# An antibody Fv against an Asgard ubiquitin-like domain

The starting design was an antibody Fv whose light chain lay across the strands of its target, a ubiquitin-like domain-containing protein from the Asgard group, while its heavy chain met an adjoining loop. No binder here was made or assayed; all structures and binding effects are predictions.

Target sequence: MIIRVVSAIGGGVIDVEVKPNATVSELKREISRQKRIPASAVIVVYRGRQLDDNETFEEVGLTDYEKVYLIARTEGG

Starting design: VH: QVQLVQSGAEVKKPGASVKVSCKASGYTFTDYVMHWVRQAPGQGLEWMGYIDPKSGKPKYNEKFKGKATMTSDTSASTAYMELSSLRSDDTAVYYCARFDHDSLAFDYWGQGTTVTVSS VL: DIVMTQSPSTLSASVGDRVTITCKASQSVFPLVAWYQQKPGKAPKLLISDASTLESGVPSRFSGSGSGTEFTLTISSLQPDDFATYFCQQTLIQPFTFGQGTKLEIK

Predicted starting complex, target first:
């Protein structure tokens, strides 16, 4: 499946191919590789919810070409 | 015609609990997540959390963890929010609001339930 | 948490005026901003989603614009029904947060 990543960090939109059983952590590693930012510095947001690293895209209910948002991890609440 | 109808106003003493209901009609209840928003007198709006009626799982704004409990009854198309250990600063109007996943906004709101906590 | 700051807090205007309300986010929220109208004793009513998309049934004199950190709600020609309090909201990430409100009063 293709995930459309809209980034506040560095700007732009990138499409990333993942398997439905891939984890959010795996997406973060691919984004880190492409954008040269630490995976620990970012969070992935879908429909207003921050996704946990261990969630799979199948569990989240993401469908092909849906958008996720990439934003900077903030310190503490 | 989507409609959210909330239970009536409540007057409580400090330390008591209150349970607010929000009955939905005009759509498939389990297709949308039901959120709760509060408005203290003369103040703005504050997001409290939600109940997902499909999974039965809530999520809370950290500020309201331990204060609010959000549940639903799918057979009655009704969401509930219980507030425990009430204090005077819990005095507010409490709204239920439906979150639309396409527009990413609250497209329908209940009429609000005034909860007054006074000694 | 993302802070939404509205200006002005109170705006006095006359019927027929063009008014603009501004909302500033503490970090980029993309175009993920909603605007609500609230009259005394009533629930908020959704006017605009996604910064600029007008909700069905909302008069065309309402418009929104913006992306990133700065957003505006504009009423092109005020009508008596438009005197109310207006709230912006970021819908990017929970906890969802609202601006403090702008009270639009008759001059």

The prefixes H: and L: mark the binder's heavy and light chains, and unprefixed residues belong to the target. Numbering is sequential along each chain.

In CDR-L1, L:Phe30 covered Val6, Ser7, Ala8, Tyr69 and Ile71, and L:Leu32 rested on Tyr69. In CDR-L3, L:Leu92 met Tyr69 and Ile71, while L:Ile93 met Val45 and Ile71. L:Gln94 and L:Phe96 lay against Gly48 in the target's loop, the glutamine making a hydrogen bond between the two backbones. From CDR-H3, H:His101 and H:Leu104 pressed against Arg47, with the histidine also hydrogen-bonding to it. This design was the first baseline, the running best against which a trial was judged.

## Arg47 and the strand surface

Trial 1, H:K57E/H:H101K/H:L104V/L:L32E, was predicted to impair binding severely. The variant could not be placed reliably, so its contacts were unknown. Lysine at H:101 would bring a positive charge toward Arg47, but the loss could not be assigned to any single change.

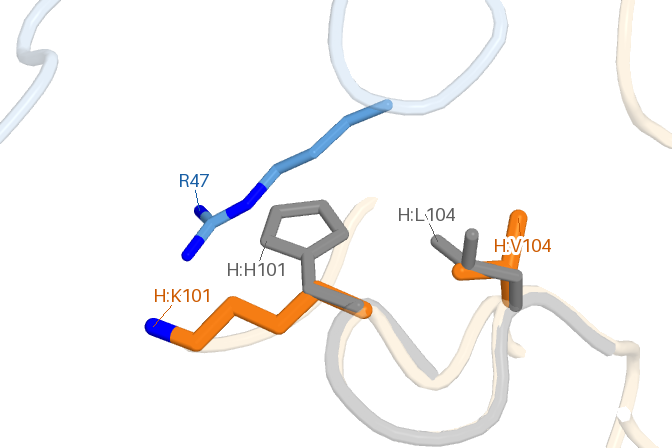
H:H101K/H:L104V beside Arg47, with the variant laid onto the earlier pose; old side chains are gray, new ones orange and target residues blue. Only one of the repeated predictions is pictured each time, with dashes for its possible hydrogen bonds; a bond that most other predictions lack is treated as absent in the text.

With H:V33E/H:M34I/H:H101E/L:L32E in trial 2, computed binding went up, and all four changes entered the baseline. H:Glu101 formed a salt bridge with Arg47. L:Glu32 kept the leucine's packing against Tyr69 while adding a hydrogen bond to it and a salt bridge to Lys67. Glutamate can do both jobs because its carboxylate ends a short nonpolar stalk. These contacts plausibly helped, although the CDR-H1 changes at H:33 and H:34, which made no lasting contact, may also have contributed.

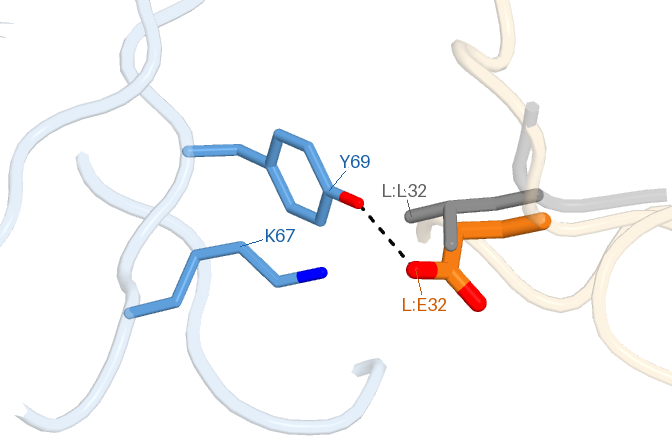
L:L32E beside Lys67 and Tyr69.

Trial 3 introduced L:F30L/L:F96T and was expected to reduce affinity greatly. Leucine at L:30 reached only Ala8 and Tyr69, threonine at L:96 lost Gly48, and the bridge from L:Glu32 to Lys67 disappeared. The smaller side chains apparently could not cover the surface that the flat rings had.

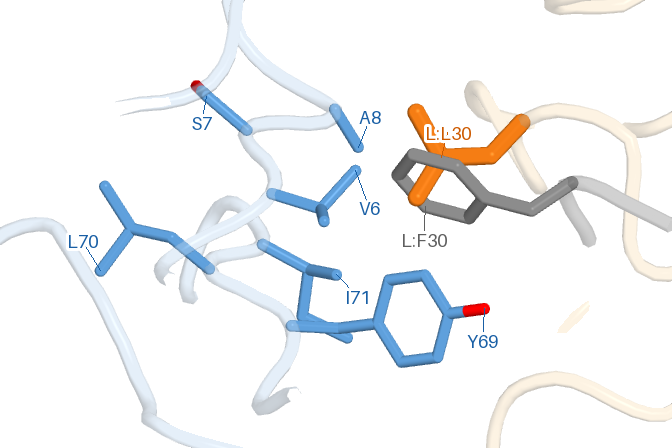
L:F30L with Val6, Ser7, Ala8, Tyr69, Leu70 and Ile71.

In trial 4, H:I34M/H:K57E/H:E101I/H:L104V sent computed binding sharply down. H:Ile101 still touched Arg47 but could not pair with its charge, and the shorter H:Val104 lost hold of it. Neither H:34 nor H:57, in CDR-H2, engaged the target before or after.

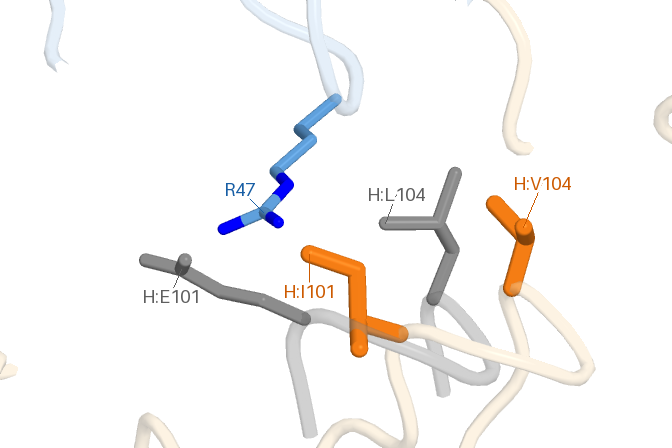
H:E101I/H:L104V beside Arg47.

Trial 5, H:K57E/H:E101H/H:L104V, was likewise predicted to impair binding greatly. Histidine lay against Arg47 without a salt bridge, and valine again fell short. The light chain's contacts also shifted: L:Phe30 left Val6, Ser7 and Ala8, while L:Pro31 gained Tyr69 and L:Ile93 gained Ile71. Trials 1, 4 and 5 shared H:K57E/H:L104V, making that pair a suspect alongside the changes at H:101.

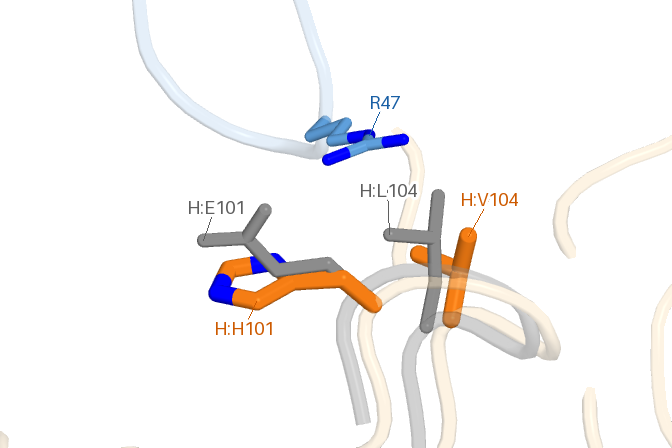
H:E101H/H:L104V beside Arg47.

H:S103T/H:L104V, in trial 6, was expected to enhance affinity and was carried forward. This time valine stayed against Arg47, as leucine had, while H:Thr103 remained off the target. The contacts did not explain the gain. Perhaps the branched threonine shaped CDR-H3 to suit the shorter valine.

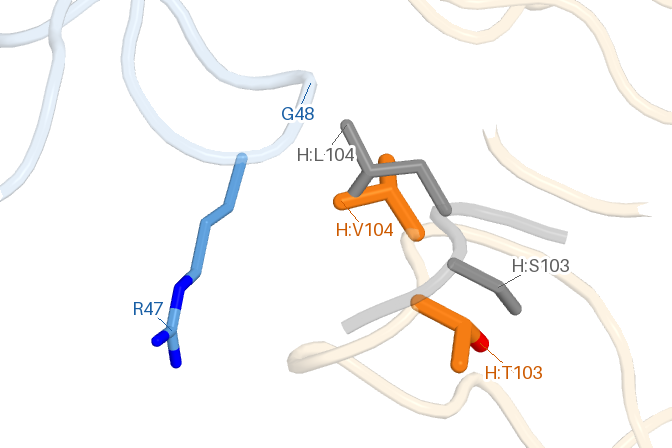
H:S103T/H:L104V near Arg47 and Gly48.

## The rim of the interface

Trial 7, H:Y32H/H:D52N/L:P31D, was predicted to improve binding and became the baseline. The heavy-chain positions, in CDR-H1 and CDR-H2, stayed out of contact. L:Pro31 had grazed Tyr69, and L:Asp31 grazed Lys67 as well. Extra negative charge near that lysine may have helped, though no new salt bridge appeared.

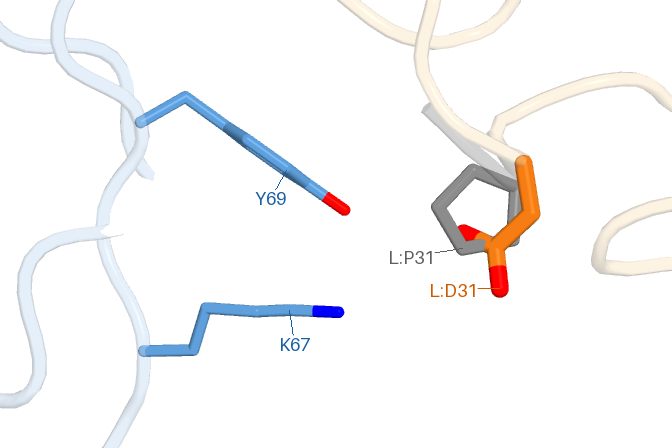
L:P31D near Lys67 and Tyr69.

After H:N52D/H:K57T/H:A105S/L:E55H in trial 8, computed binding was essentially unchanged, and the baseline stayed. None of these positions, spread over CDR-H2, CDR-H3 and CDR-L2, held the target in either form. In this combination, H:57 did not need its positive charge.

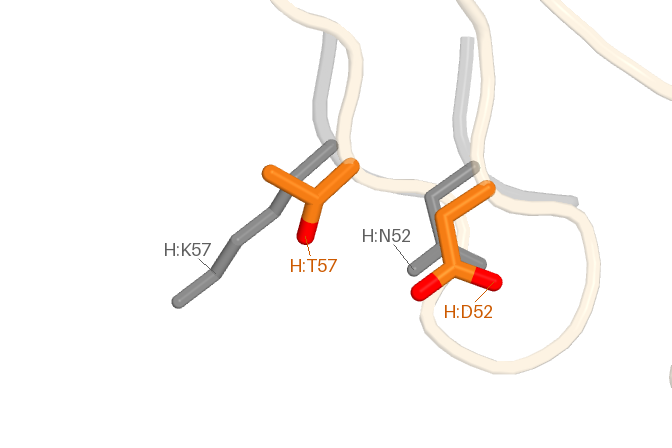
H:N52D/H:K57T, with no target residue near enough to draw.

Trial 9, H:E101T/H:A105S/L:V29I/L:D31P, left predicted binding about level and was not kept. H:Thr101 only brushed Arg47, giving up the salt bridge, and L:Pro31 no longer approached Lys67. H:105 and L:29 remained off the target. The bridge from H:101 therefore seemed dispensable here, unless the other changes compensated.

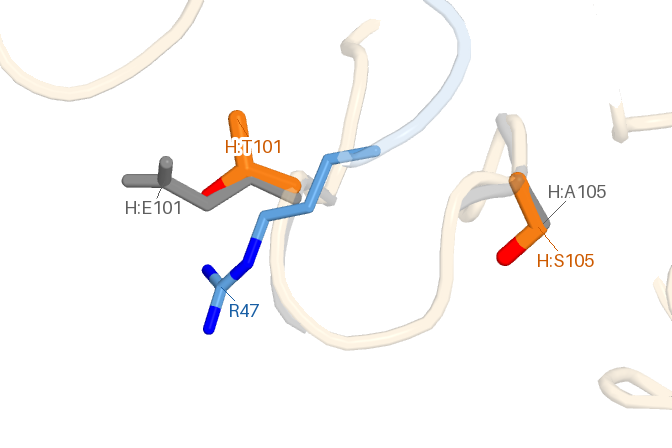
H:E101T/H:A105S near Arg47.

In trial 10, H:H32Y/H:A105S/L:D31P/L:T53S made no clear difference to expected affinity, so the baseline held. Only L:31 was within reach of the target, and proline again gave up the faint touch on Lys67. Each change from trial 7 had now been reversed, alongside others, without evident cost, so none could claim that gain alone.

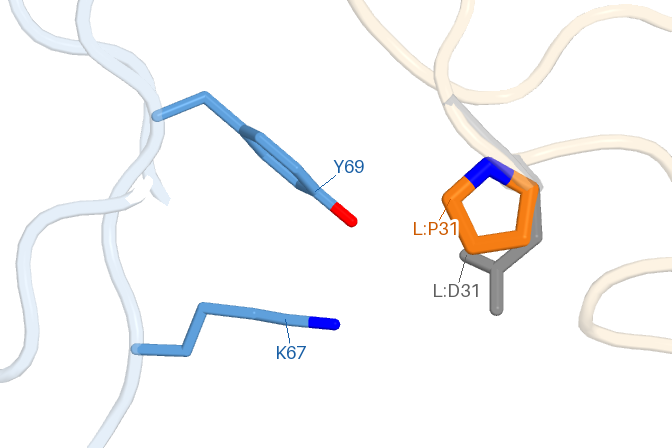
L:D31P near Lys67 and Tyr69.

Trial 11 combined H:I34M/L:V29I/L:T53S/L:E55R; computed binding held steady, and the changes were dropped. None of the old or new residues had a lasting contact, which may explain why even a charge reversal in CDR-L2 was tolerated.

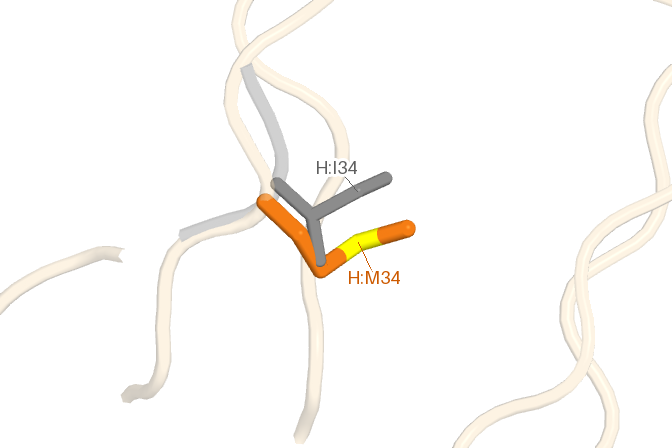
H:I34M, with no target residue near enough to draw.

## Side chains facing Arg47 and Lys67

Trial 12, H:N52D/H:E101K/L:L32's glutamate-to-lysine change L:E32K, was expected to leave affinity about the same and was not adopted. H:Lys101 lay against Arg47 despite their like charges. L:Lys32 still rested on Tyr69 but lost the hydrogen bond and the bridge to Lys67, while H:52 stayed clear. Charge pairing alone would have suggested a loss. Lysine's long nonpolar stalk may have preserved enough packing, a reminder that a visible salt bridge need not be essential.

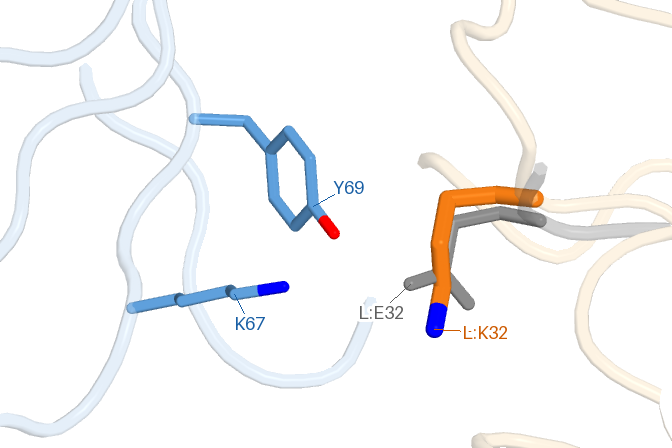
L:E32K beside Lys67 and Tyr69.

With H:F99D/H:E101W in trial 13, computed binding went down, and the baseline was retained. Tryptophan stayed against Arg47, trading the salt bridge for a backbone hydrogen bond. H:Phe99 had only skimmed Arg47, and aspartate lost even that. Since H:101 had accepted quite different residues, replacing a ring with a charge at the base of CDR-H3 was a plausible cause, although tryptophan's bulk could not be excluded.

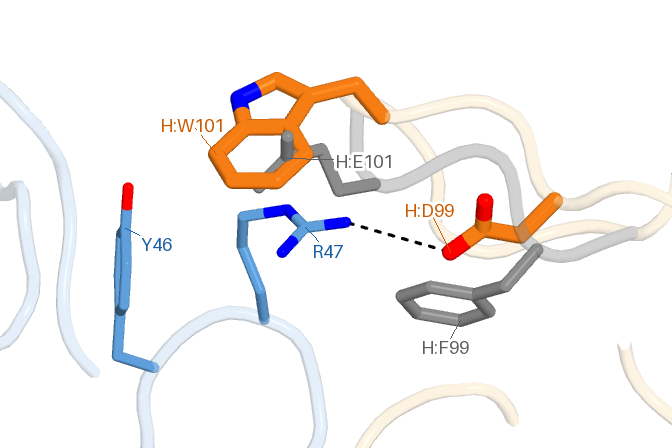
H:F99D/H:E101W near Tyr46 and Arg47.

## CDR-L3 and the Gly48 loop

Trial 14, L:L92M/L:I93T/L:Q94Y, was predicted to impair binding severely. In the baseline, these positions met Tyr69, Val45 and the Gly48–Arg49 stretch, respectively. The variant gave no dependable model of the complex, so one can only infer that reshaping three consecutive contact residues spoiled the fit.

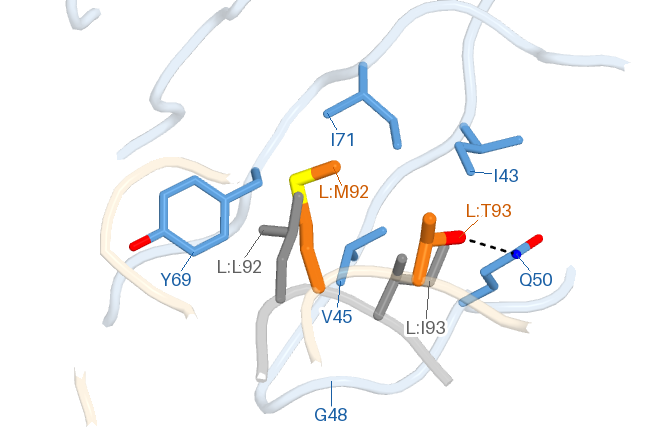
L:L92M/L:I93T with Ile43, Val45, Gly48, Gln50, Tyr69 and Ile71.

In trial 15, H:E101M/H:D102E/L:L92M/L:I93R was expected to reduce affinity greatly. H:Met101 exchanged its salt bridge for a backbone hydrogen bond to Arg47 and added contact with Tyr46. H:Glu102 kept the bridge that aspartate had made to Arg47, and L:Met92 reached Ile71 as well as Tyr69. However, L:Arg93 left Val45 for Ile71 and the backbone of Ala72. L:Gln94 lost its packing and backbone pairing with Gly48, making a different hydrogen bond to it instead. The new contacts probably could not repay the disturbance at Val45 and Gly48.

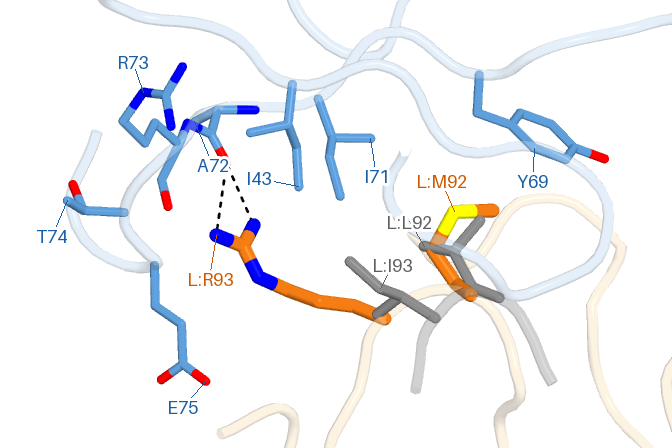
L:L92M/L:I93R with Ile43, Tyr69 and Ile71 through Glu75.

Trial 16 brought L:Q27R/L:L92Y/L:F96S, and computed binding went far down. No trustworthy placement emerged. L:Gln27 in CDR-L1 had been off the target, so likelier causes were a bulky L:Tyr92 crowding Tyr69 or the loss of the L:Phe96 ring from Gly48. Glycine has no side chain, which lets a ring lie close to its backbone.

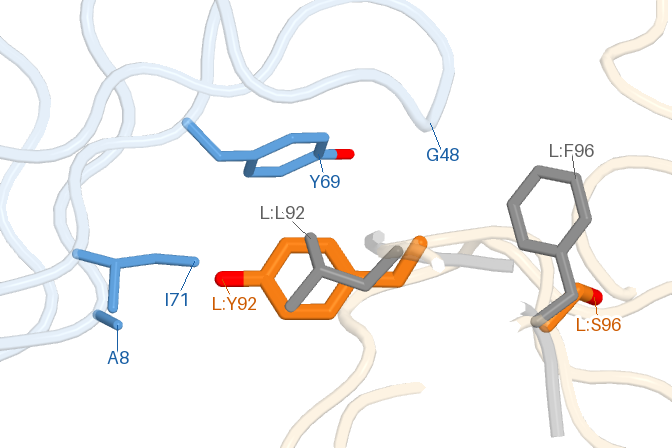
L:L92Y/L:F96S with Ala8, Gly48, Tyr69 and Ile71.

H:F99Y/L:Q94Y, in trial 17, was predicted to impair binding greatly. H:Tyr99 gained a hydrogen bond to the Arg47 backbone, but L:Tyr94 settled on Gln50, abandoning Gly48 and Arg49. H:Glu101 lost its salt bridge, and L:Phe30 lost Ser7 and Ile71. Such scattered losses suggested that the whole Fv had shifted. Even a hydrogen bond between backbones can depend on the side chains around it.

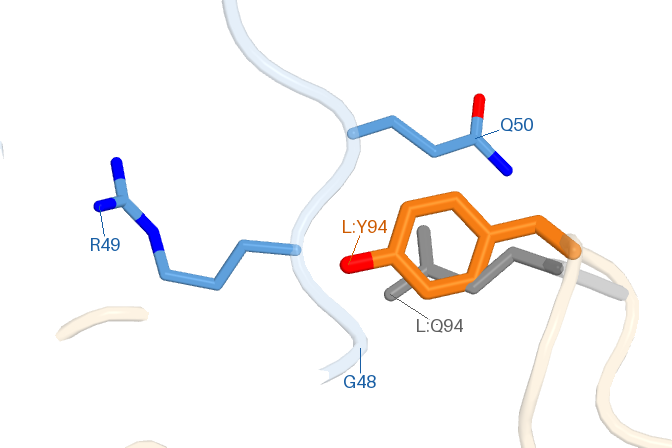
L:Q94Y with Gly48, Arg49 and Gln50, the old binder laid onto the new pose.

## The whole interface

The best design was the baseline from trial 7, with computed binding far above the start. It carried H:Y32H/H:V33E/H:M34I/H:D52N/H:H101E/H:S103T/H:L104V and L:P31D/L:L32E.

Final design: VH: QVQLVQSGAEVKKPGASVKVSCKASGYTFTDHEIHWVRQAPGQGLEWMGYINPKSGKPKYNEKFKGKATMTSDTSASTAYMELSSLRSDDTAVYYCARFDEDTVAFDYWGQGTTVTVSS VL: DIVMTQSPSTLSASVGDRVTITCKASQSVFDEVAWYQQKPGKAPKLLISDASTLESGVPSRFSGSGSGTEFTLTISSLQPDDFATYFCQQTLIQPFTFGQGTKLEIK

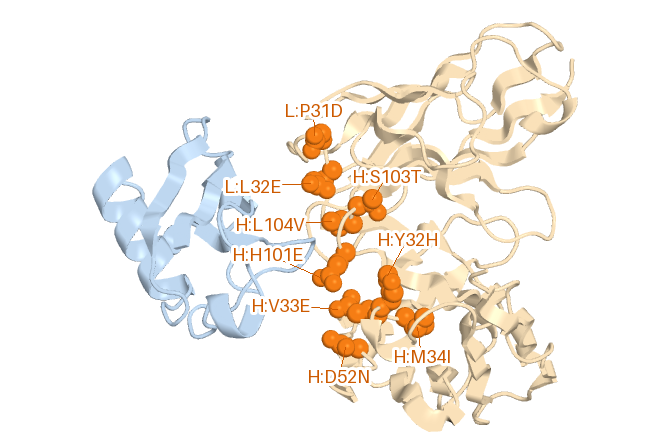
The final complex, with the target pale blue, the binder pale orange and side chains that differ from the start as orange spheres.

The predictions favored a closely fitted light chain: phenylalanine at L:30 across the strands and at L:96 against Gly48, branched nonpolar residues at L:92 and L:93 for Tyr69 and Val45, and glutamine at L:94 with its backbone paired to Gly48. Every trial that altered this set fared much worse, though each involved several changes.

Around that core, they favored H:Thr103 with H:Val104 against Arg47. The best design also offered acids at H:101 and H:102 to Arg47 and at L:32 to Lys67, although H:101 and L:32 together tolerated lysine. The predictions argued against shrinking the light-chain rings, putting bulkier or more polar residues at L:92 and L:93, placing tyrosine at L:94, replacing H:Phe99, or combining H:K57E with H:L104V.